# Refining a nanobody against thiamine-phosphate synthase

The starting design is a 126-residue nanobody modelled against a mostly helical patch of thiamine-phosphate synthase, an enzyme of vitamin B1 biosynthesis, from a Fulvivirga bacterium.

Target sequence: MSKDDIRLCLVTDETMYKDEDHLAHIVSSAVAGGVTMVQLREKTADTKSKIRKGLLLKKVLYTSSVPLIINDDVEVALTVDAEGVHLGQSDMPVNEARKLLGKDKIIGISVESKAHAIEANSLPVDYVGLSPVFQTGTKKDIATPLHLEGVREITELSHHHAMGIGGIHLQNAAEVVRAGADGIAVVSYLMQATDVKEAARCMKEAIEKECI

Starting nanobody: EVQLLESGGGLVQAGDSLRLSCAASGRTDDILSMGWFRQAPGKEREFVAAIFLIVDITYYADSVKGRFTISRDNAKNTVYLQMNSLKPEDTAIYYCAARTWGSTGSPRYRGSYGYWGQGTQVTVSS

The predicted pose of the binder on its target:
């Protein structure tokens, strides 16, 4: 995996599409616009539903070489033969996931603090997700935002490529990359865009100016 | 509940082709993917090819890529393995395998498959 693979990631959200055809259309349009990674994230779906959606997205992504990442569920990733997983701090331990997935699958891990980033330096992951960069969602169950200073601090000490996520839109994405991130992940910016392809193209252009 | 029947094995010369068939019966709606594995004398059963039935995504072992093709006939619940440019090292018992929606693990891993055929012998002479 290269840092270019995490340049622009689409993370899906089951509340932002109507059915599987709509999901496939959003993902296909995002890839056509320049998305470099797709993460299937389904908070309430059962395992069978995650497998079906994972296989649907593998088919959509098959000809583009854009990797499919499964959020949290290593067994779903194995079952559909996804390109990798993204794990949170309370999910399966990274060493266990690496044993199950082998050396060639992508593993990303959420990093919410400098302490997490330091720990991740000794883990067999391919990238860290800096989460959240900006304030998102509602109050007390949300991790404290890293802000641009946090992104800078973590990317200076991290041994892994870094992808920023949380509260990122077209207006602030370049700042995240300028602070040291190799790429960004977005949810609503693409999932709810009127023209997904154009939204992806604009975002890709904005962040690539900063990746030099 | 799922039964698998292989056919098409035999003795051929190096460079020849063979087509193996695997017919599935019983609870075929439960099948997520089907695959072919092979076992040469003194070796462990190894992955050859697999296919996901709902999306026709295929997988091949490096040793057979470009020479073997897995395919299926939706109407007959049958999976095929077209084996071209056969080599003596392809000599093995070939097993059809199926895994259901309740199975976990990789389509390449023999432990992920809960249903197996009896096998069909393929022998490739020099």
């Amino acid at each position: 995996m290269s840092k270019d693979d995490i340049r622009l990631c689409l993370v899906t959200d089951e509340t932002m599409y109507k059915d599987e055809d709509h999901l496939a259309h959003i993902v296909s349009s995002a890839v056509a616009g320049g998305v470099t990674m797709v993460q299937l994230r389904e908070k309430t779906a059962d395992t069978k539903s995650k497998i079906r959606k994972g296989l649907l997205l593998k088919k959509v992504l098959y000809t583009s070489s854009v990797p499919l990442i499964i959020n949290d569920d290593v067994e779903v990733a194995l079952t559909v033969d996804a390109e990798g997983v993204h794990l949170g701090q309370s999910d399966m331990p990274v060493n266990e996931a690496r044993k199950l997935l082998g050396k060639d699958k992508i593993i990303g891990i959420s990093v919410e603090s400098k302490a997490h980033a330091i720990e991740a330096n000794s883990l067999p992951v391919d990238y860290v997700g800096l989460s959240p960069v900006f304030q998102t969602g509602t109050k007390k169950d949300i991790a404290t935002p890293l802000h641009l200073e946090g992104v800078r601090e973590i990317t200076e000490l991290s041994h892994h490529h870094a992808m920023g996520i949380g509260g990122i839109h077209l207006q602030n994405a370049a700042e995240v990359v300028r602070a040291g991130a190799d790429g960004i992940a977005v949810v609503s910016y693409l999932m709810q865009a009127t023209d997904v392809k154009e939204a992806a193209r604009c975002m890709k252009e904005a962040i690539e100016k900063e990746c030099i | 509940e799922v039964q698998l029947l292989e056919s098409g094995g035999g003795l051929v010369q190096a460079g020849d082709s063979l087509r193996l068939s695997c017919a599935a019966s019983g609870r075929t709606d439960d099948i997520l993917s089907m695959g072919w594995f092979r076992q040469a004398p003194g070796k462990e059963r190894e992955f050859v090819a697999a296919i996901f039935l709902i999306v026709d995504i295929t997988y091949y072992a490096d040793s057979v890529k470009g020479r073997f093709t897995i395919s299926r006939d939706n109407a007959k619940n049958t999976v095929y393995l077209q084996m071209n440019s056969l080599k003596p090292e392809d000599t093995a018992i070939y097993y059809c395998a199926a895994r259901t929606w309740g199975s976990t693990g990789s389509p390449r891993y023999r432990g992920s498959y809960g249903y197996w055929g009896q096998g069909t012998q393929v022998t490739v002479s020099s």

Residues are numbered sequentially along each chain, not by an antibody scheme. All three of the nanobody's binding loops take part. In CDR1, Leu32 rests against target Ile51. In CDR2, Phe52, Ile54 and Val55 gather around target Leu55, while Ile57 meets target Lys58 and Tyr59 meets target Asp81. In CDR3, Trp101 covers target Lys48 and Ile51, Arg99 and Gly105 hydrogen-bond to target Thr79, and Pro107 lies against target Asp81.

The structures and effects described here come from a structural model, so they are plausible predictions that no experiment has verified. Each variant is built on, and compared with, the best design so far, called the incumbent.

## 1. Pro107 to Arg

Mutating Pro107 to Arg is predicted to diminish binding sharply. The proline sits against target Asp81, where an arginine could in principle form a salt bridge, yet the model cannot place the variant reliably. Proline restricts the backbone, and CDR3 may need that restraint to hold its shape. The starting design remains the incumbent.

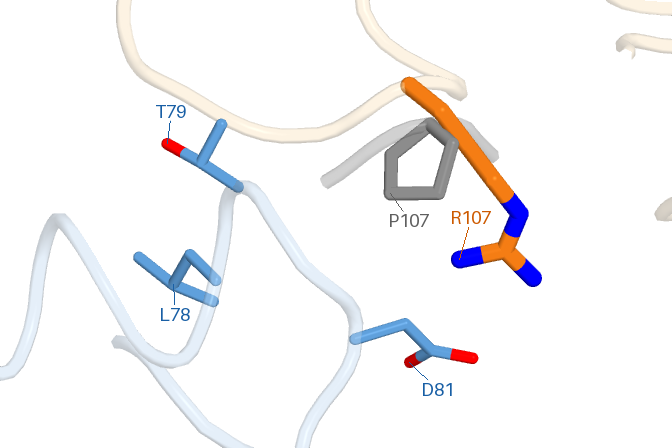
Pro107 to Arg near target Leu78, Thr79 and Asp81, with the old side chain in gray, the new one in orange and target residues in blue. The close-ups each come from a single predicted structure, whose polar contacts are dashed; the text follows the consensus of the predictions, so the two can differ.

## 2. Arg99 to Leu, Gly105 to Ser and Tyr113 to Arg

With Arg99 changed to Leu, Gly105 to Ser and Tyr113 to Arg, predicted affinity falls steeply. In the incumbent, Arg99 hydrogen-bonds to the backbone of target Thr79, which a leucine side chain cannot do, and Gly105 bonds to the same residue through its own backbone. Tyr113 makes no lasting contact. No dependable binding pose emerges, and the loss cannot be assigned to any one of these discarded CDR3 mutations.

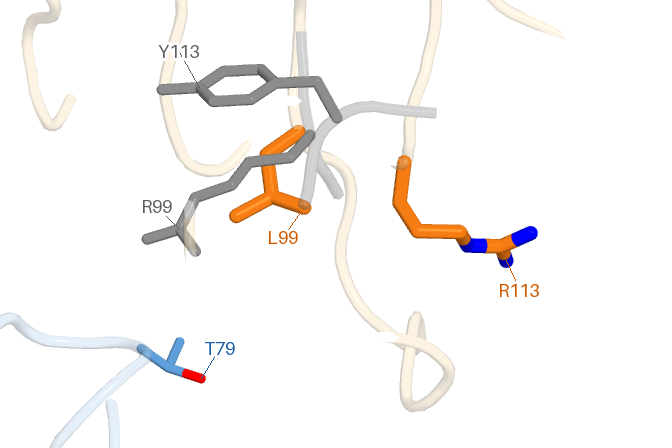
Arg99 to Leu and Tyr113 to Arg, with the variant overlaid on the earlier design's pose and target Thr79 drawn.

## 3. Gly105 to Ser

When Gly105 alone becomes Ser, predicted binding is reduced. The backbone hydrogen bond to target Thr79 disappears, and the serine only grazes target Leu78 and Thr79. Over in CDR2, Ile54 also loses touch with target Leu55. Having no side chain, glycine probably lets the loop come close or bend in a way that serine hinders. Gly105 stays.

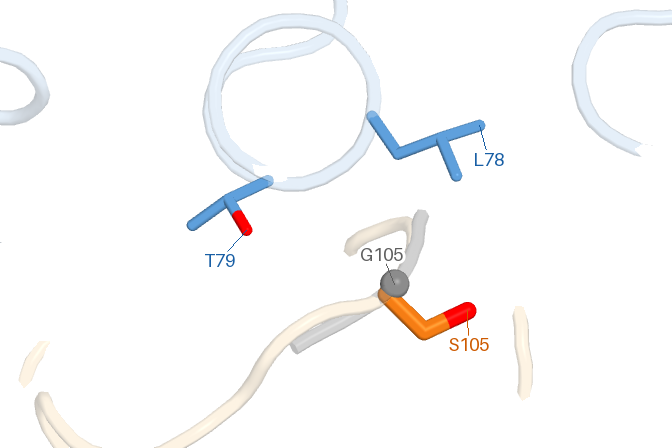
Gly105 to Ser beside target Leu78 and Thr79.

## 4. Phe52 to Val

Replacing Phe52 with Val leaves predicted binding essentially unchanged. The phenylalanine reaches both Leu55 and Val80 of the target, whereas the smaller valine keeps only Leu55. This suggests that the aromatic ring and its reach to Val80 are dispensable. A tie does not displace the incumbent, so Phe52 remains.

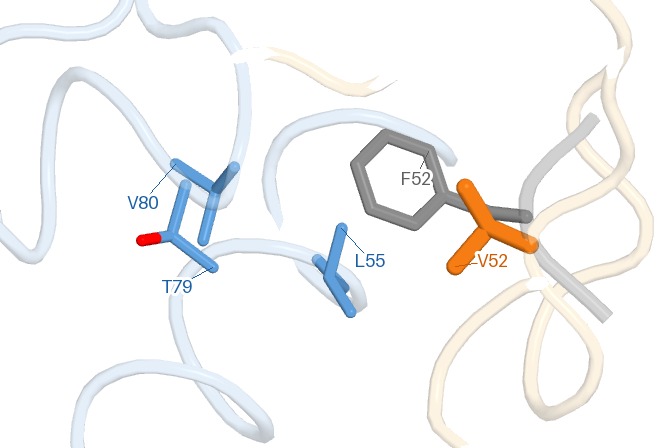
Phe52 to Val with target Leu55, Thr79 and Val80.

## 5. Phe52 to Leu, Tyr59 to His and Gly105 to Asn

The combination of Phe52 to Leu, Tyr59 to His and Gly105 to Asn makes the modelled interface deteriorate severely. The original residues engage target Leu55 and Val80, Asp81, and Thr79 respectively, but the variant has no trustworthy pose to compare. A side chain at position 105 is a suspect after variant 3, although either of the other mutations could contribute. None is kept.

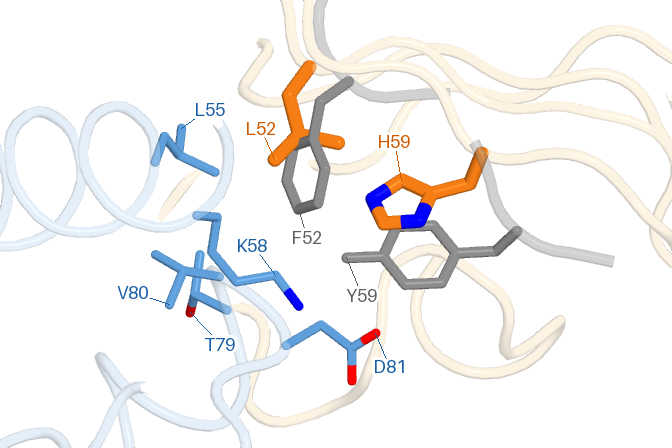
Phe52 to Leu and Tyr59 to His with target Leu55, Lys58, Thr79, Val80 and Asp81.

## 6. Val55 to Thr, Ser103 to Ile and Gly105 to Ser

Predicted affinity drops a long way when Val55 becomes Thr, Ser103 becomes Ile and Gly105 becomes Ser. In the incumbent, Val55 nestles against target Leu55 and Lys59, Ser103 brushes target Thr79, and Gly105 hydrogen-bonds to it. The variant's placement is uncertain. Ser105 alone caused a smaller loss, so the other mutations probably add to the damage. The set is rejected.

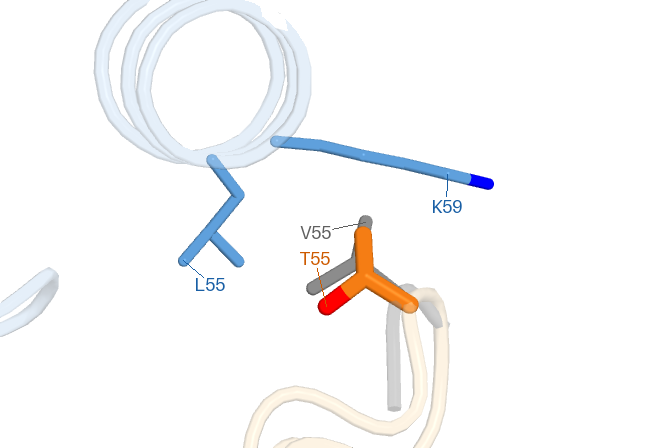
Val55 to Thr near target Leu55 and Lys59, with the variant overlaid on the earlier design's pose.

## 7. Ile57 to Asp

Changing Ile57 to Asp is predicted to weaken binding greatly. The isoleucine lies against target Lys58, so an acid might seem a natural partner, but the model finds no convincing arrangement for the complex. Lysine has a long hydrocarbon stem below its charged tip. The isoleucine probably exploits that stem, which a short, charged aspartate would cover poorly. Ile57 is retained.

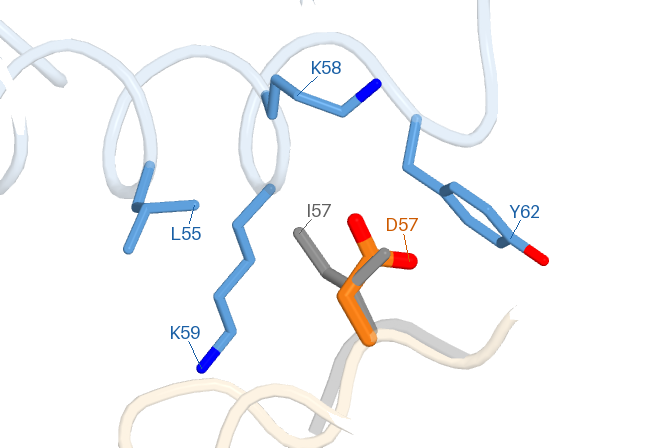
Ile57 to Asp among target Leu55, Lys58, Lys59 and Tyr62, with the variant overlaid on the earlier design's pose.

## 8. Val55 to Thr

On its own, Val55 to Thr lowers predicted affinity. The threonine still meets target Leu55 and Lys59, but neighboring Ile54 loses its contact with that leucine. Threonine has nearly the shape of valine, with a hydroxyl replacing a methyl, so the likely cost is polarity within a hydrophobic cluster. The incumbent keeps Val55.

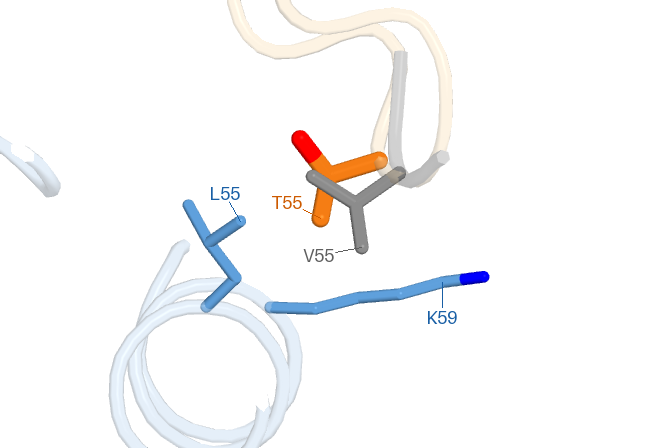
Val55 to Thr against target Leu55 and Lys59.

## 9. Trp101 to Ile

Predicted binding is drastically reduced by Trp101 to Ile. The tryptophan spreads across target Lys48 and Ile51, and without it the nanobody has no well-defined position on the target. Isoleucine is also hydrophobic, but it presumably cannot replace the broad, flat face of the indole ring. The mutation is dropped.

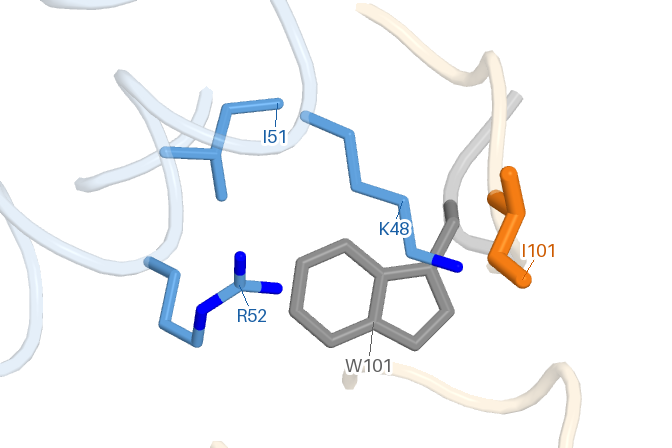
Trp101 to Ile near target Lys48, Ile51 and Arg52, with the variant overlaid on the earlier design's pose.

## 10. Phe52 to Ile, Ile54 to Leu and Arg99 to Ser

With Phe52 changed to Ile, Ile54 to Leu and Arg99 to Ser, the modelled interface improves. Ile52 and Leu54 both keep hold of target Leu55, though position 52 no longer reaches target Val80. Ser99 gives up the arginine's hydrogen bond to target Thr79 and makes no persistent contact. Meanwhile, the nanobody's Thr104 gains a hydrogen bond to target Glu75.

Trimming two bulky side chains may let the loops settle differently, but no single mutation can be credited. All three are carried forward in the new incumbent.

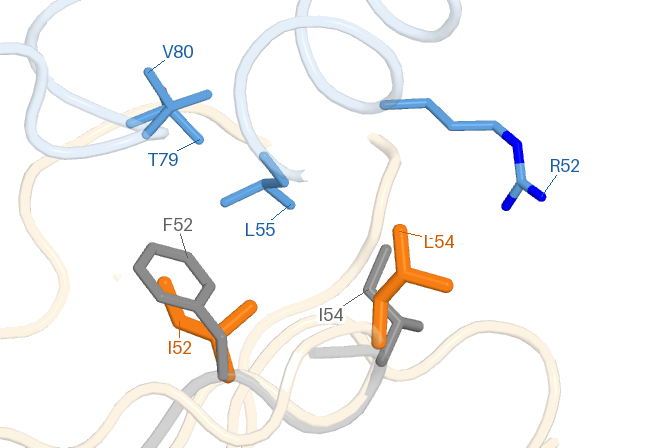
Phe52 to Ile and Ile54 to Leu with target Arg52, Leu55, Thr79 and Val80.

## 11. Ile52 to Val

Shortening Ile52 to Val is predicted to boost binding. Both residues touch target Leu55, so their contacts do not explain the gain. Valine, one carbon smaller, may let the surrounding side chains sit more snugly. It merely tied with phenylalanine in variant 4, but both the residue it replaces and its neighbors are different now. This variant becomes the incumbent.

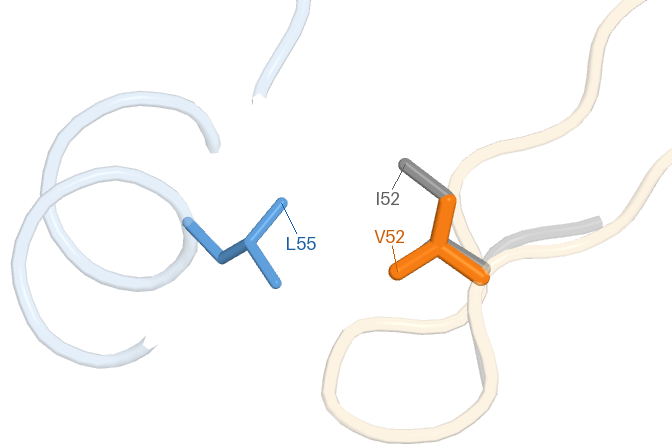
Ile52 to Val next to target Leu55.

## 12. Ser106 to Thr

Predicted affinity falls when Ser106 is mutated to Thr. The serine only skims target Leu78 and Thr79, while the threonine presses more firmly against Leu78. Closer contact does not help here, perhaps because the branched side chain strains the loop beside Gly105. Ser106 stays.

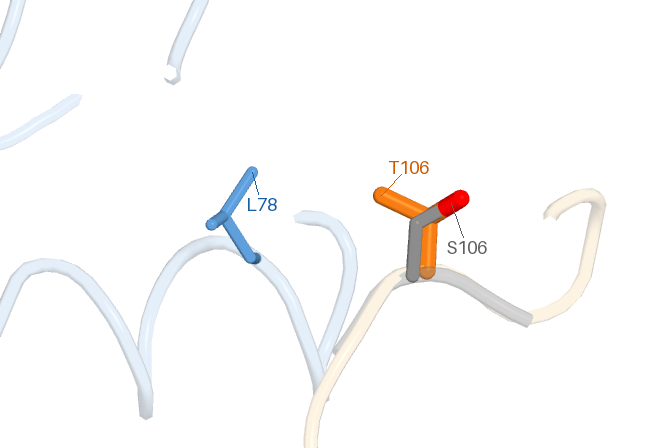
Ser106 to Thr beside target Leu78.

## 13. Val52 to Leu

The modelled interface deteriorates markedly with Val52 to Leu. The leucine still contacts target Leu55, and the nanobody's Arg108 even gains a salt bridge with target Asp81, but its Val55 parts from target Leu56. Size alone is an incomplete explanation, since phenylalanine matched valine in the starting design. Leucine branches farther from the backbone than valine or isoleucine, and that shape may push the present CDR2 out of place. Val52 is kept.

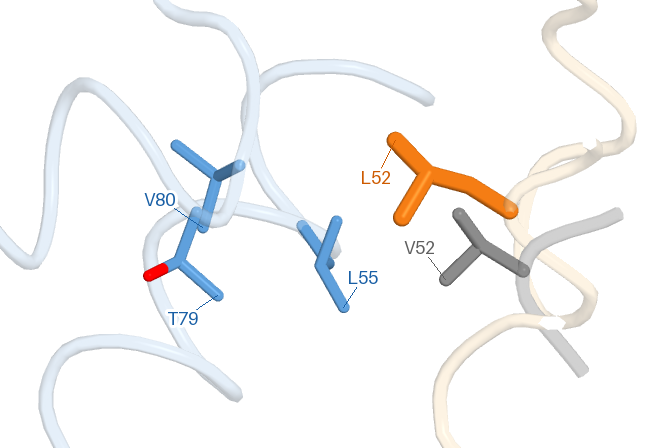
Val52 to Leu with target Leu55, Thr79 and Val80.

## 14. Trp101 to Phe

Swapping Trp101 for Phe is predicted to diminish binding substantially. In the incumbent, the tryptophan spans target Lys48, Ile51 and Arg52. The phenylalanine keeps the first two but no longer reaches Arg52. Together with variant 9, this suggests that the site needs the full breadth of the indole, beyond simple hydrophobic or aromatic character. Trp101 remains.

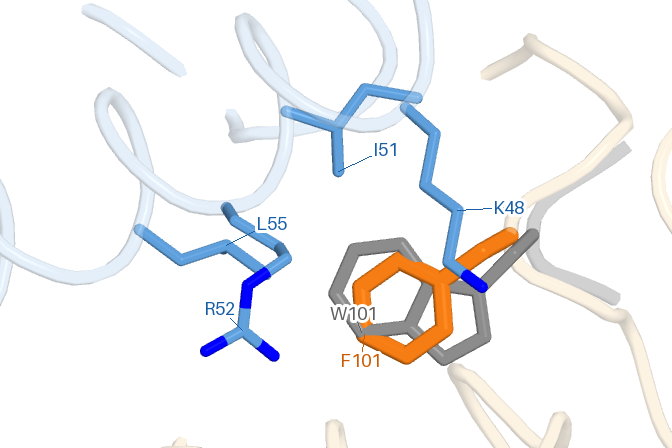
Trp101 to Phe among target Lys48, Ile51, Arg52 and Leu55.

## 15. Leu32 to Arg, Ser103 to Leu and Pro107 to Asn

Mutating Leu32 to Arg, Ser103 to Leu and Pro107 to Asn brings a large fall in predicted affinity. In the incumbent, Leu32 leans on target Ile51, Ser103 lightly touches the same residue, and Pro107 brushes target Leu78 and Thr79. The model cannot settle on a pose for the variant. A positive charge near target Ile51 and Lys48 could be responsible, as could added bulk or the lost proline. These effects cannot be separated, and the incumbent stands.

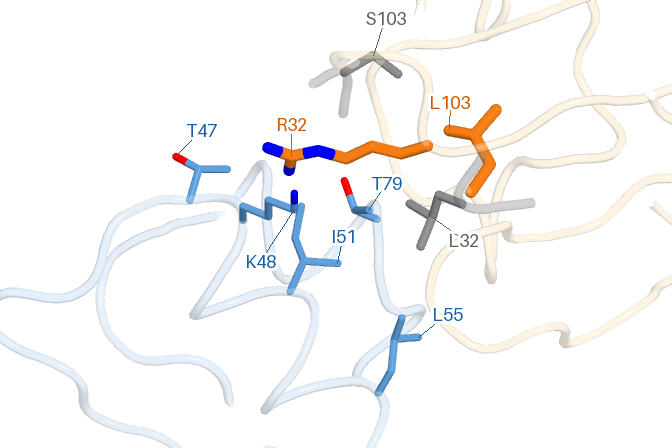
Leu32 to Arg and Ser103 to Leu with target Thr47, Lys48, Ile51, Leu55 and Thr79.

## 16. Leu54 to Glu

With Leu54 changed to Glu, predicted binding is heavily reduced. The incumbent's leucine fits against target Arg52, Leu55 and Leu56. The glutamate trades that packing for a salt bridge with Arg52. The nanobody's Val55 also loses target Leu56, and its Tyr59 loses a hydrogen bond to target Asp81. An exposed ion pair apparently cannot repay the disruption of the hydrophobic cluster, and Leu54 is retained.

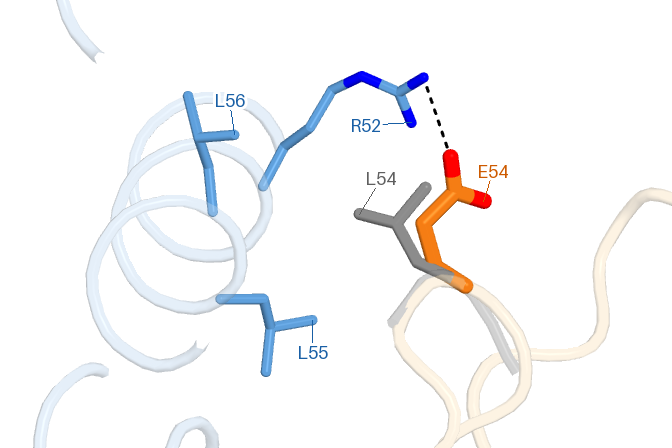
Leu54 to Glu with target Arg52, Leu55 and Leu56.

## What this target wants from a binder

The best design is variant 11, which differs from the start by Phe52 to Val, Ile54 to Leu and Arg99 to Ser. Its predicted binding is greatly improved over the starting design, and the model places its interface with confidence.

Final nanobody: EVQLLESGGGLVQAGDSLRLSCAASGRTDDILSMGWFRQAPGKEREFVAAIVLLVDITYYADSVKGRFTISRDNAKNTVYLQMNSLKPEDTAIYYCAASTWGSTGSPRYRGSYGYWGQGTQVTVSS

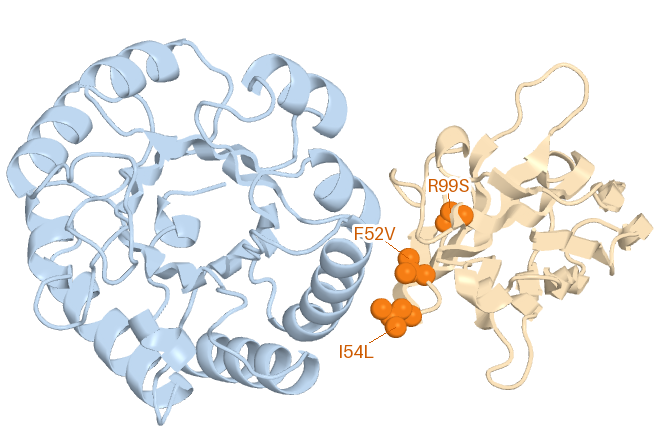
The whole final complex, with the target in pale blue, the nanobody in pale orange and the side chains that differ from the start as orange spheres.

The predictions favor aliphatic CDR2 side chains along the target helix that carries Leu55. Compact Val52 meets that leucine, Leu54 spans target Arg52, Leu55 and Leu56, and Val55 covers target Leu55, Leu56 and Lys59 while hydrogen-bonding to Lys59 through the backbone. Ile57 lies against target Lys58. Toward the start of that helix, the model prefers a full tryptophan at position 101, across target Lys48, Ile51 and Arg52, with the nanobody's Leu32 also meeting Ile51.

Hydrogen bonds secure the other side of the site: Tyr59 to target Asp81, Thr104 to target Glu75, and the Gly105 backbone to target Thr79. The predictions favor keeping glycine at 105, serine at 106 and proline at 107, while the arginine at 99 can be spared.

They disfavor a smaller residue at 101, leucine at 52, a hydroxyl at 55 and acids at 54 or 57. Although this face of the target is rich in lysine and arginine, the modelled complexes fare better with well-fitted hydrophobic side chains against those residues than with opposite charges.